# A minibinder for a bS18 alanine N-acetyltransferase

An arginine on one of the target's strands, with a tyrosine in the loop just beyond, marks one end of this binding site, which runs across neighboring strands to a short helix. The target is the [ribosomal protein bS18]-alanine N-acetyltransferase of a Marinimicrobia bacterium, and the design is a helical minibinder of 76 residues. Every structure and every effect on binding described here is computed, not measured.

Target sequence: MIIDGNKKYLNDIIIIEKKIYPQPWSKNHFENDLKHPAGYNKLFIIDDKCVAYLFGYSIKDEFHLNNLSVCKKYQKQGIATLLLNDVIQYSNNSNLSKILLEVRCDNYAAINLYEKFKFEKYSIRKDYYKKGKDAFLYTKSIK

Starting binder: MLDEREQWALYYLFRDLVRHDAAVRAKYPDLDPDDYDDPVGVARFAAELFPEADPEFRAAYSPALFDLYERLRRAD

Co-folded model of the target and the binder:
Amino acid sequence: MIIDGNKKYLNDIIIIEKKIYPQPWSKNHFENDLKHPAGYNKLFIIDDKCVAYLFGYSIKDEFHLNNLSVCKKYQKQGIATLLLNDVIQYSNNSNLSKILLEVRCDNYAAINLYEKFKFEKYSIRKDYYKKGKDAFLYTKSIK
Amino acid sequence: MLDEREQWALYYLFRDLVRHDAAVRAKYPDLDPDDYDDPVGVARFAAELFPEADPEFRAAYSPALFDLYERLRRAD
């Protein structure tokens, strides 16, 4: 079940974030994003636990997808696809023209998902995450 | 003058620069984006940091974020 982001599940989110990423977002980072009045933050809930989340925001005609993560136990079950479809529908209904994101160059699963959804790489930020770990910049046009 | 949504967007720009831009990191190694949670005060700081950013890193920013920086810079 997809719900709006809230502090009730913050501990679940932090546990997932630390297990997935070598440089995880801090608790303070998530708390600040939850305060954002233009924030679009969605949680995927199973049995009263957060197992996946999407954090982003809109500005002008752009949606910035900042974090899309799925707990390892629930990966490969289409949950990331459901969250990505949700934000694409939101962006279309809000008359946004594009979605933008950054992804680690070695996150092949995420890259494959984004390309399946017609996201296209448009730039590279070298050493964005650390030396040798570039960010690929992707965008999807919303008609 | 920037509205609240625009100020939050510049807050995200600030965090991205402080965390990831090599030139900004070299000049301000003690800045920690987690120490800041006030988008109003931070929005102007982002405008001061953006010119310090590596030109290639800066050039990759979206049109909306670049436009917000330009509007804030010109207001001075």

Each mutant is made from, and compared with, the best design so far, called the parent.

## The first helix and its neighbors

What does proline in place of Arg15 do to the binder's first helix? Computed binding goes down sharply. Arg15 hydrogen-bonds to the target's His29 and forms a salt bridge with its Asp33, whereas the mutant cannot be placed reliably. Proline lacks a backbone NH and probably disrupts the helix.

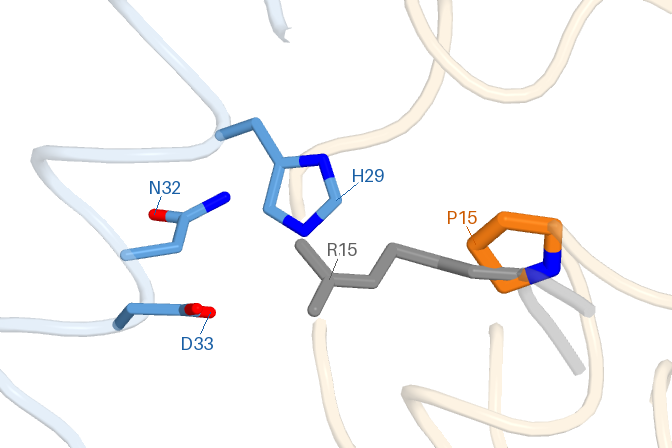
Proline in place of Arg15 near target His29, Asn32 and Asp33, with the old side chain gray, the new one orange and the target's residues blue. Dashes in these pictures mark polar contacts in a single prediction; some don't hold up in repeat predictions, and the text doesn't count them.

How does phenylalanine in place of Tyr12 fare alongside aspartate in place of Ala64, in helix 5? The calculation disfavors the pair, and the binding position is uncertain. Tyr12 hydrogen-bonds to target Asp33, which phenylalanine cannot do. Ala64 lies against target Lys60 and Glu62, and the latter might repel an aspartate. Either substitution could be responsible.

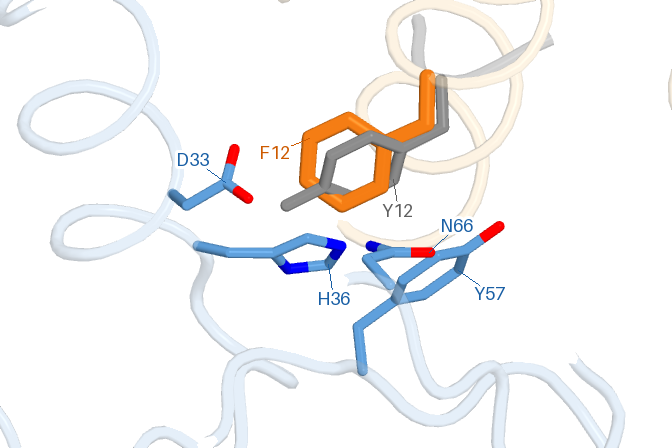
Phenylalanine in place of Tyr12, with target Asp33, His36, Tyr57 and Asn66.

What about leucine in place of Arg15? Computed binding is essentially unchanged. Leucine rests against target His29 but gives up both the hydrogen bond and the salt bridge. The binder's Arg19 now bonds to His29, perhaps compensating.

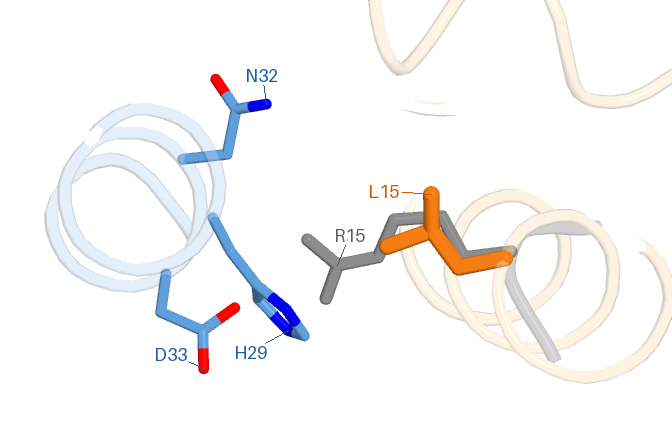
Leucine in place of Arg15, with target His29, Asn32 and Asp33.

And isoleucine in place of Arg15? This too comes out level in the prediction, although it only grazes target His29. The arginine's polar contacts thus seem dispensable, which points to the backbone as proline's problem.

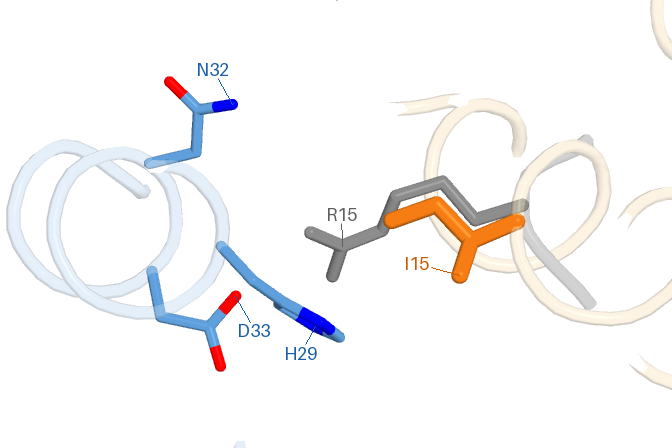
Isoleucine in place of Arg15, with target His29, Asn32 and Asp33.

What follows from arginine in place of Glu6, early in helix 1? The mutant is a much poorer predicted binder. Glu6 forms a salt bridge with target Lys60, and the mutant has no dependable docked position. Trading an acidic side chain for a larger, positive one plausibly suits this spot badly.

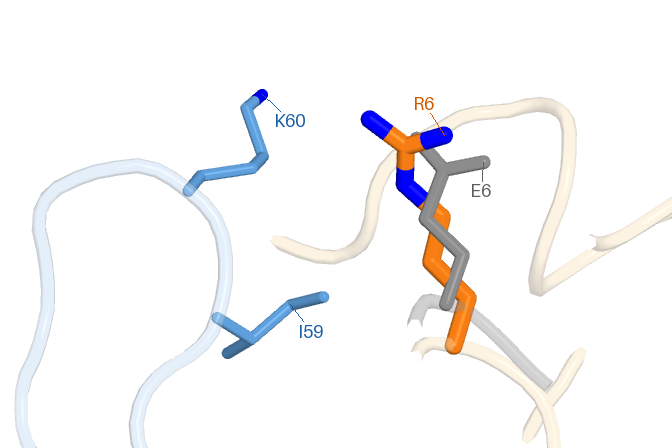
Arginine in place of Glu6, with target Ile59 and Lys60.

How does the design respond to tryptophan in place of Arg5 with tyrosine in place of Ala64? It comes out behind in the prediction. Arg5 lies against target Ala38 and Ile59, and Ala64 makes a backbone hydrogen bond to target Glu62. Either ring might crowd the interface, but the modelled arrangement is too uncertain to tell.

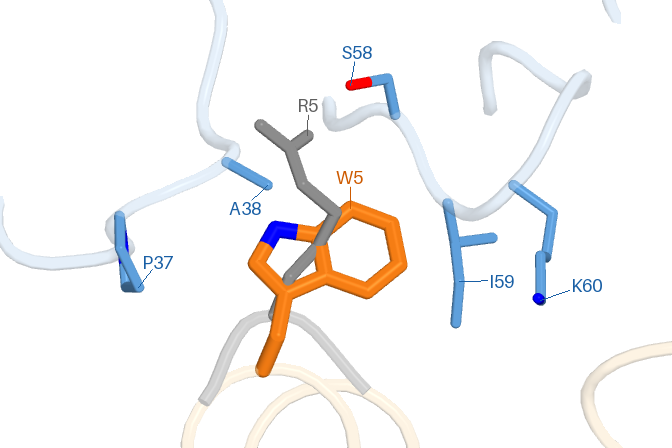
Tryptophan in place of Arg5, with target Pro37, Ala38, Ser58, Ile59 and Lys60.

What happens with arginine in place of Tyr12 and, in a binder loop, phenylalanine in place of Tyr36? The calculation has no real preference. Arg12 touches target Tyr57 and Asn66 without bonding to Asp33, while residue 36 still just brushes the target helix around Asn32. Tyr12's hydrogen bond may therefore be optional. The starting design remains the parent.

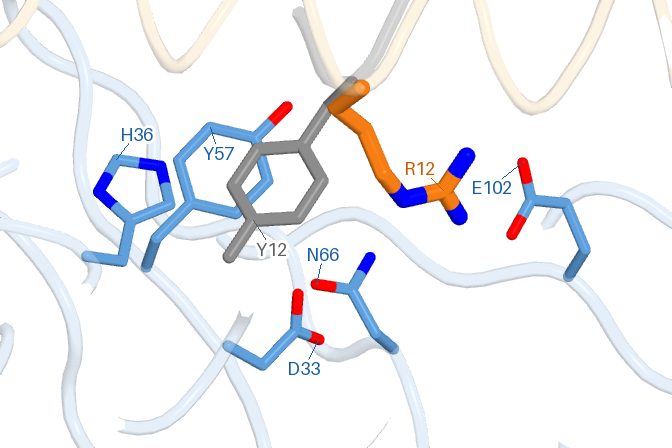
Arginine in place of Tyr12, with target Asp33, His36, Tyr57 and Asn66.

## Across the target's strands and helix

What is the effect of glutamine in place of Phe57, in helix 4, together with valine in place of Leu65, in helix 5? Computed binding goes up, and both substitutions pass into the new parent. Phe57 lay against target Arg125 and Tyr128, whereas glutamine only skims Arg125 and Lys126. Valine loses the leucine's contact with target His64. These thinner contacts do not explain the gain, and neither substitution can be credited alone.

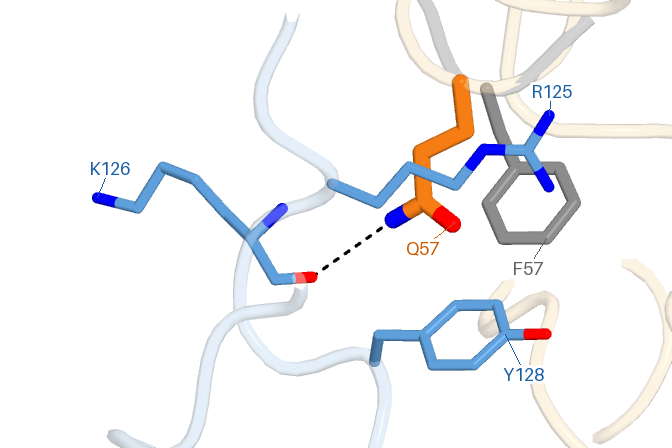
Glutamine in place of Phe57, with target Arg125, Lys126 and Tyr128.

How about phenylalanine in place of Trp8, in helix 1, with leucine in place of Ala64? Predicted binding holds about steady. The smaller ring leaves target Asn32, Lys35 and Pro37 for Asp33, Ala38 and Tyr57, keeping His36. Leu64 reaches target Ile59 but lacks the backbone bond to Glu62. The binder's Arg15 and Asp67 lose their salt bridges while its Arg5 and Tyr12 find new hydrogen bonds, so gains and losses may cancel.

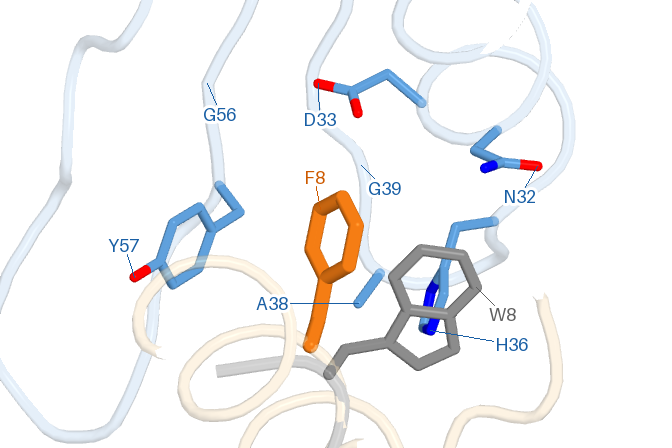
Phenylalanine in place of Trp8, with target Asn32, Asp33, His36, Ala38 and Tyr57.

What if leucine in place of Ala64 comes instead with glutamine in place of the loop residue Asp34? This combination is expected to hurt. Asp34's hydrogen bond to target Ser26 gives way to simple contact, although the loop backbone now bonds to target His29. Leu64 again lacks the bond to Glu62, and the binder's Tyr11, Arg15 and Asp67 lose polar contacts. Since the previous mutant tolerated Leu64, suspicion leans toward Gln34, without proof.

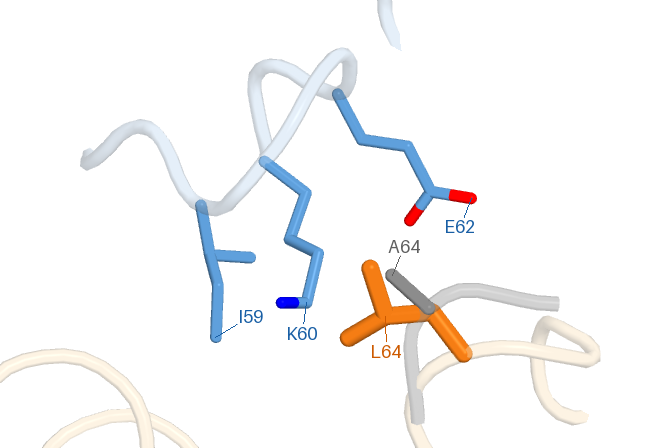
Leucine in place of Ala64, with target Ile59, Lys60 and Glu62.

Where do threonine in place of Tyr11, in helix 1, and proline in place of Ala60, in helix 4, leave the design? It is a poorer predicted binder. Tyr11 hydrogen-bonds to target Asn32, but the short threonine merely grazes His36, and the binder's Tyr12 loses its hold on target Asp33. Proline sits more closely than alanine against target Arg125 and Leu137. The lost bonds, or strain from a helical proline, could outweigh that contact.

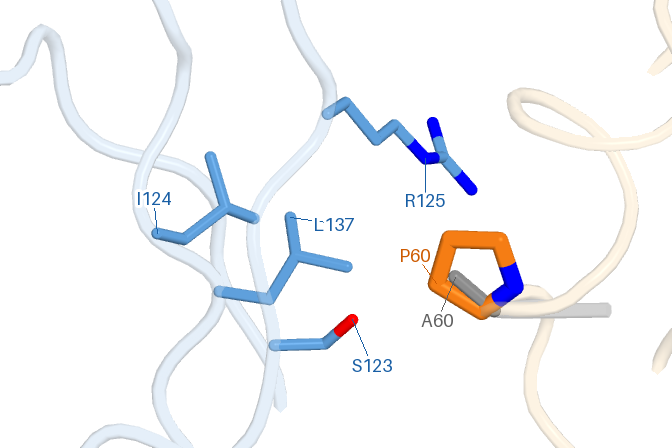
Proline in place of Ala60, with target Ser123, Ile124, Arg125 and Leu137.

What does valine in place of Tyr12 do by itself? The calculation favors it, and this mutant becomes the parent. Valine gives up target Asp33 and His36, touching only Tyr57. The binder's Trp8 moves away from target Pro37 and settles against Asp33, Ala38 and Tyr57. A small side chain at 12 seems to make room for the tryptophan, which may be worth more than the lost hydrogen bond.

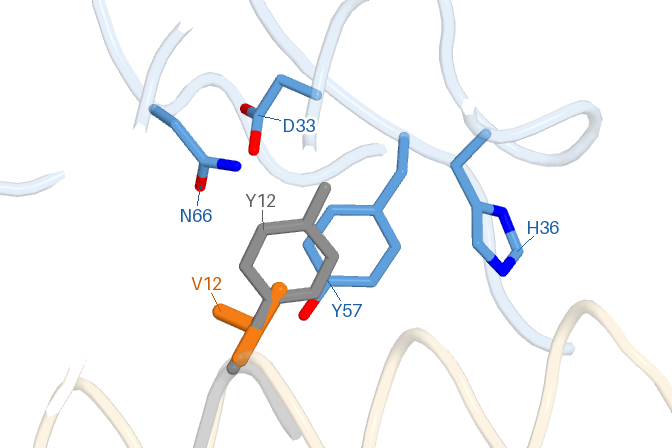
Valine in place of Tyr12, with target Asp33, His36, Tyr57 and Asn66.

How do tyrosine in place of Arg5 and aspartate in place of His20, at opposite ends of helix 1, fare together? They come out far behind in the prediction. Arg5's hydrogen bond to target Ser58 is replaced by ring contact with Pro37 and Ala38. Asp20 still bonds to target Tyr128, though not to its backbone as His20 does. The binder's Trp8 slips back toward target Lys35 and Pro37, a plausible cause that cannot be pinned on either substitution.

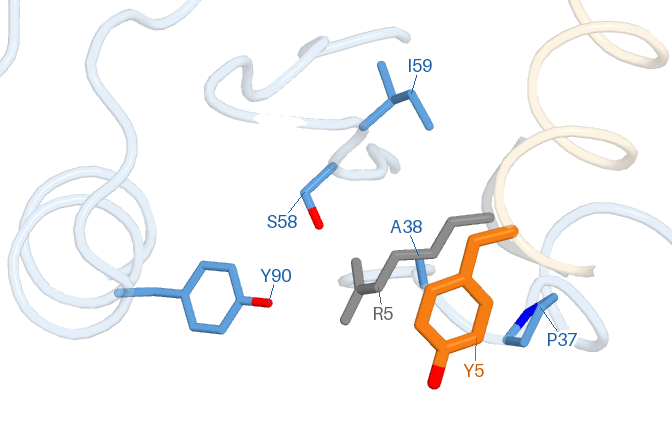
Tyrosine in place of Arg5, with target Pro37, Ala38, Ser58 and Ile59.

What changes with serine in place of Ala64? Computed binding scarcely moves, and the parent keeps alanine. Serine retains the backbone bond to target Glu62 and adds another through its hydroxyl, but loses touch with Ile59. An exposed hydrogen bond often gains little, because water can serve as well.

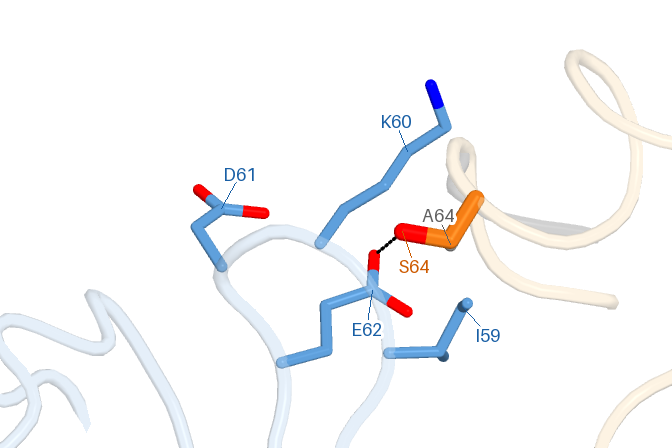
Serine in place of Ala64, with target Ile59, Lys60 and Glu62.

And threonine in place of Ala60? It is expected to help, and it is carried forward. Alanine only brushes the target's strands, while threonine hydrogen-bonds to Arg125 and nestles against it and Leu137. With a hydroxyl and a methyl, it appears to suit this partly polar, partly hydrophobic patch. Proline reached the same residues without the hydrogen bond.

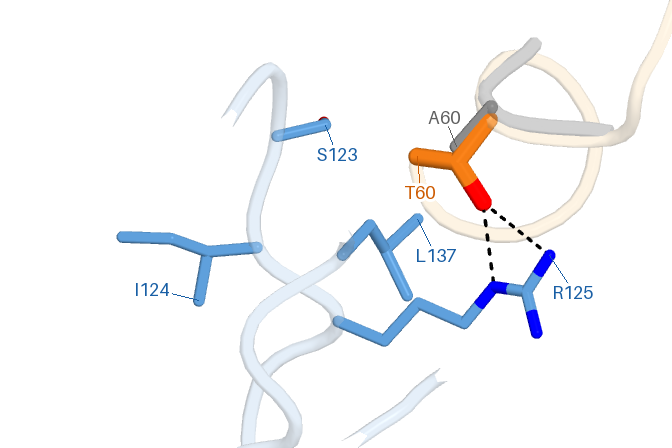
Threonine in place of Ala60, with target Ser123, Ile124, Arg125 and Leu137.

## Around the rim of the interface

What comes of phenylalanine in place of Glu6? The calculation strongly disfavors it. In this parent Glu6 lies against target Ile59, as the ring does too. However, the binder's Ala9 loses Ile59, its Trp8 loses target Ala38, and its Asp37 loses a salt bridge to target Lys35. Both phenylalanine and arginine add bulk and remove a negative charge, so either feature may unsettle helix 1.

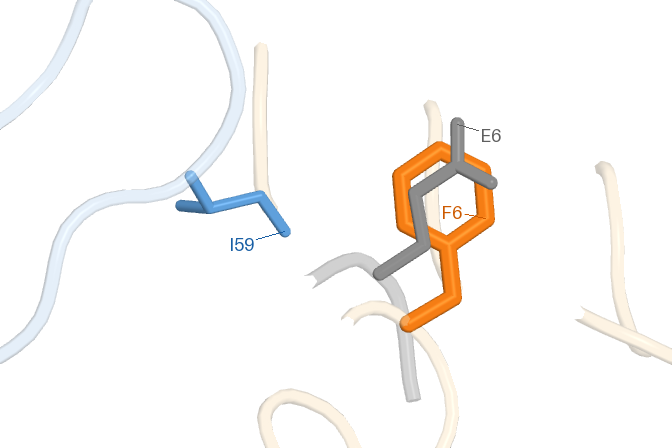
Phenylalanine in place of Glu6, with target Ile59.

What does aspartate in place of Pro51, in helix 3, do? The mutant is a better predicted binder and takes over as parent. Neither residue makes lasting contact with the target. Elsewhere, the binder's Glu4 gains target His36 and its Gln57 loses contact with target Arg125. These small shifts offer no clear explanation, and the effect may act through the binder's own fold or charge.

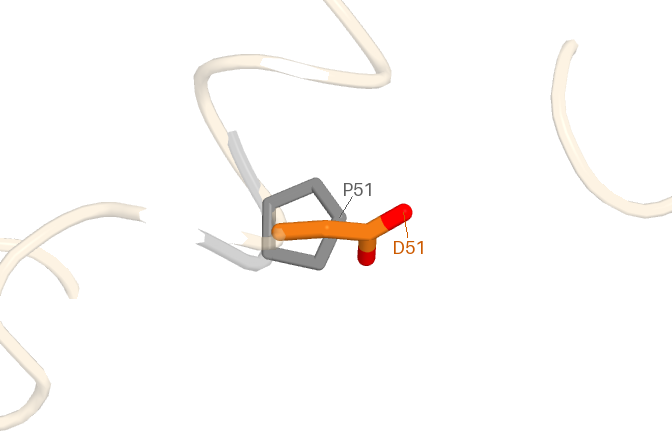
Aspartate in place of Pro51, with no target residue near enough to draw.

How does tyrosine in place of Arg71, in helix 5, compare? The prediction is about even, so arginine stays. Tyrosine removes a positive charge near target Lys60 but makes no persistent contact itself. The binder's Asp37 gains a backbone bond to target His36, while its Glu4 loses His36 and Pro37. Any relief from repulsion seems small or offset.

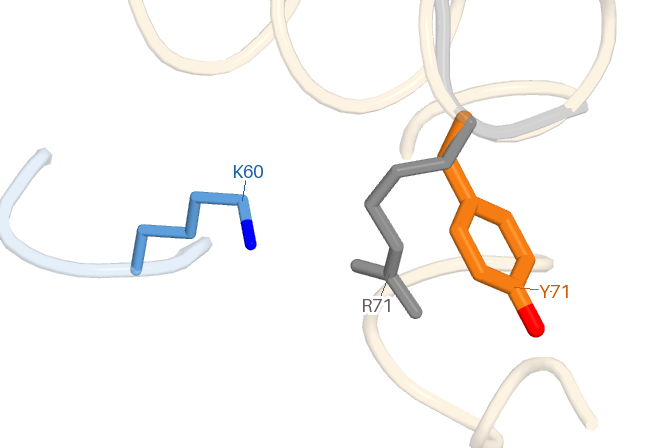
Tyrosine in place of Arg71, with target Lys60.

## The whole interface

The best design is the parent that carries Val12, Asp51, Gln57, Thr60 and Val65. It is a far better predicted binder than the starting design, and its interface is modelled with confidence.

Final binder: MLDEREQWALYVLFRDLVRHDAAVRAKYPDLDPDDYDDPVGVARFAAELFDEADPEQRATYSPAVFDLYERLRRAD

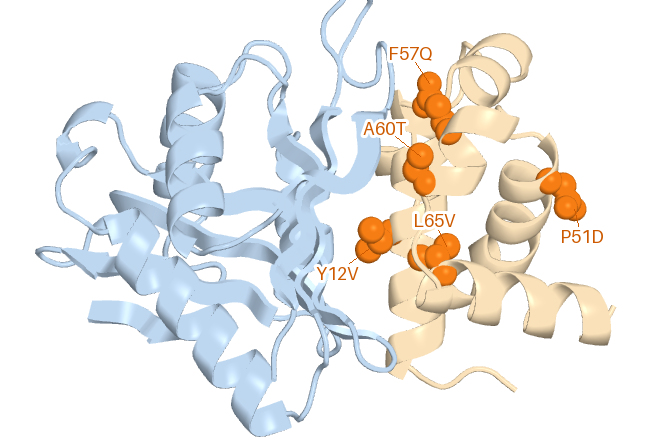
The final complex, with the target pale blue, the binder pale orange and the side chains that differ from the start as orange spheres.

The predictions favor an unbroken first helix with aromatic Trp8 against the target's Asp33, His36, Ala38 and Tyr57, and a small hydrophobic residue beside it at binder position 12. Position 6 does best as glutamate, near target Ile59 and Lys60. Position 15 accepts arginine, leucine or isoleucine. Polar side chains at binder Tyr11 and Asp34 reach target Asn32 and Ser26, though neither was substituted alone.

Around the target's Arg125, Lys126 and Tyr128, the calculation favors polar partners: binder Asp16 for a salt bridge, and His20, Gln57 and Thr60 for hydrogen bonds. Of these, only Thr60 has its benefit isolated. Alanine or serine at binder position 64 preserves the backbone bond to target Glu62, and aspartate at 51 is favored despite lying off the interface.

The predictions argue most clearly against proline at binder position 15 and arginine or phenylalanine at 6. Large aromatics at 5, aspartate at 20, and aspartate or tyrosine at 64 also warrant caution, although they appear only in double mutants.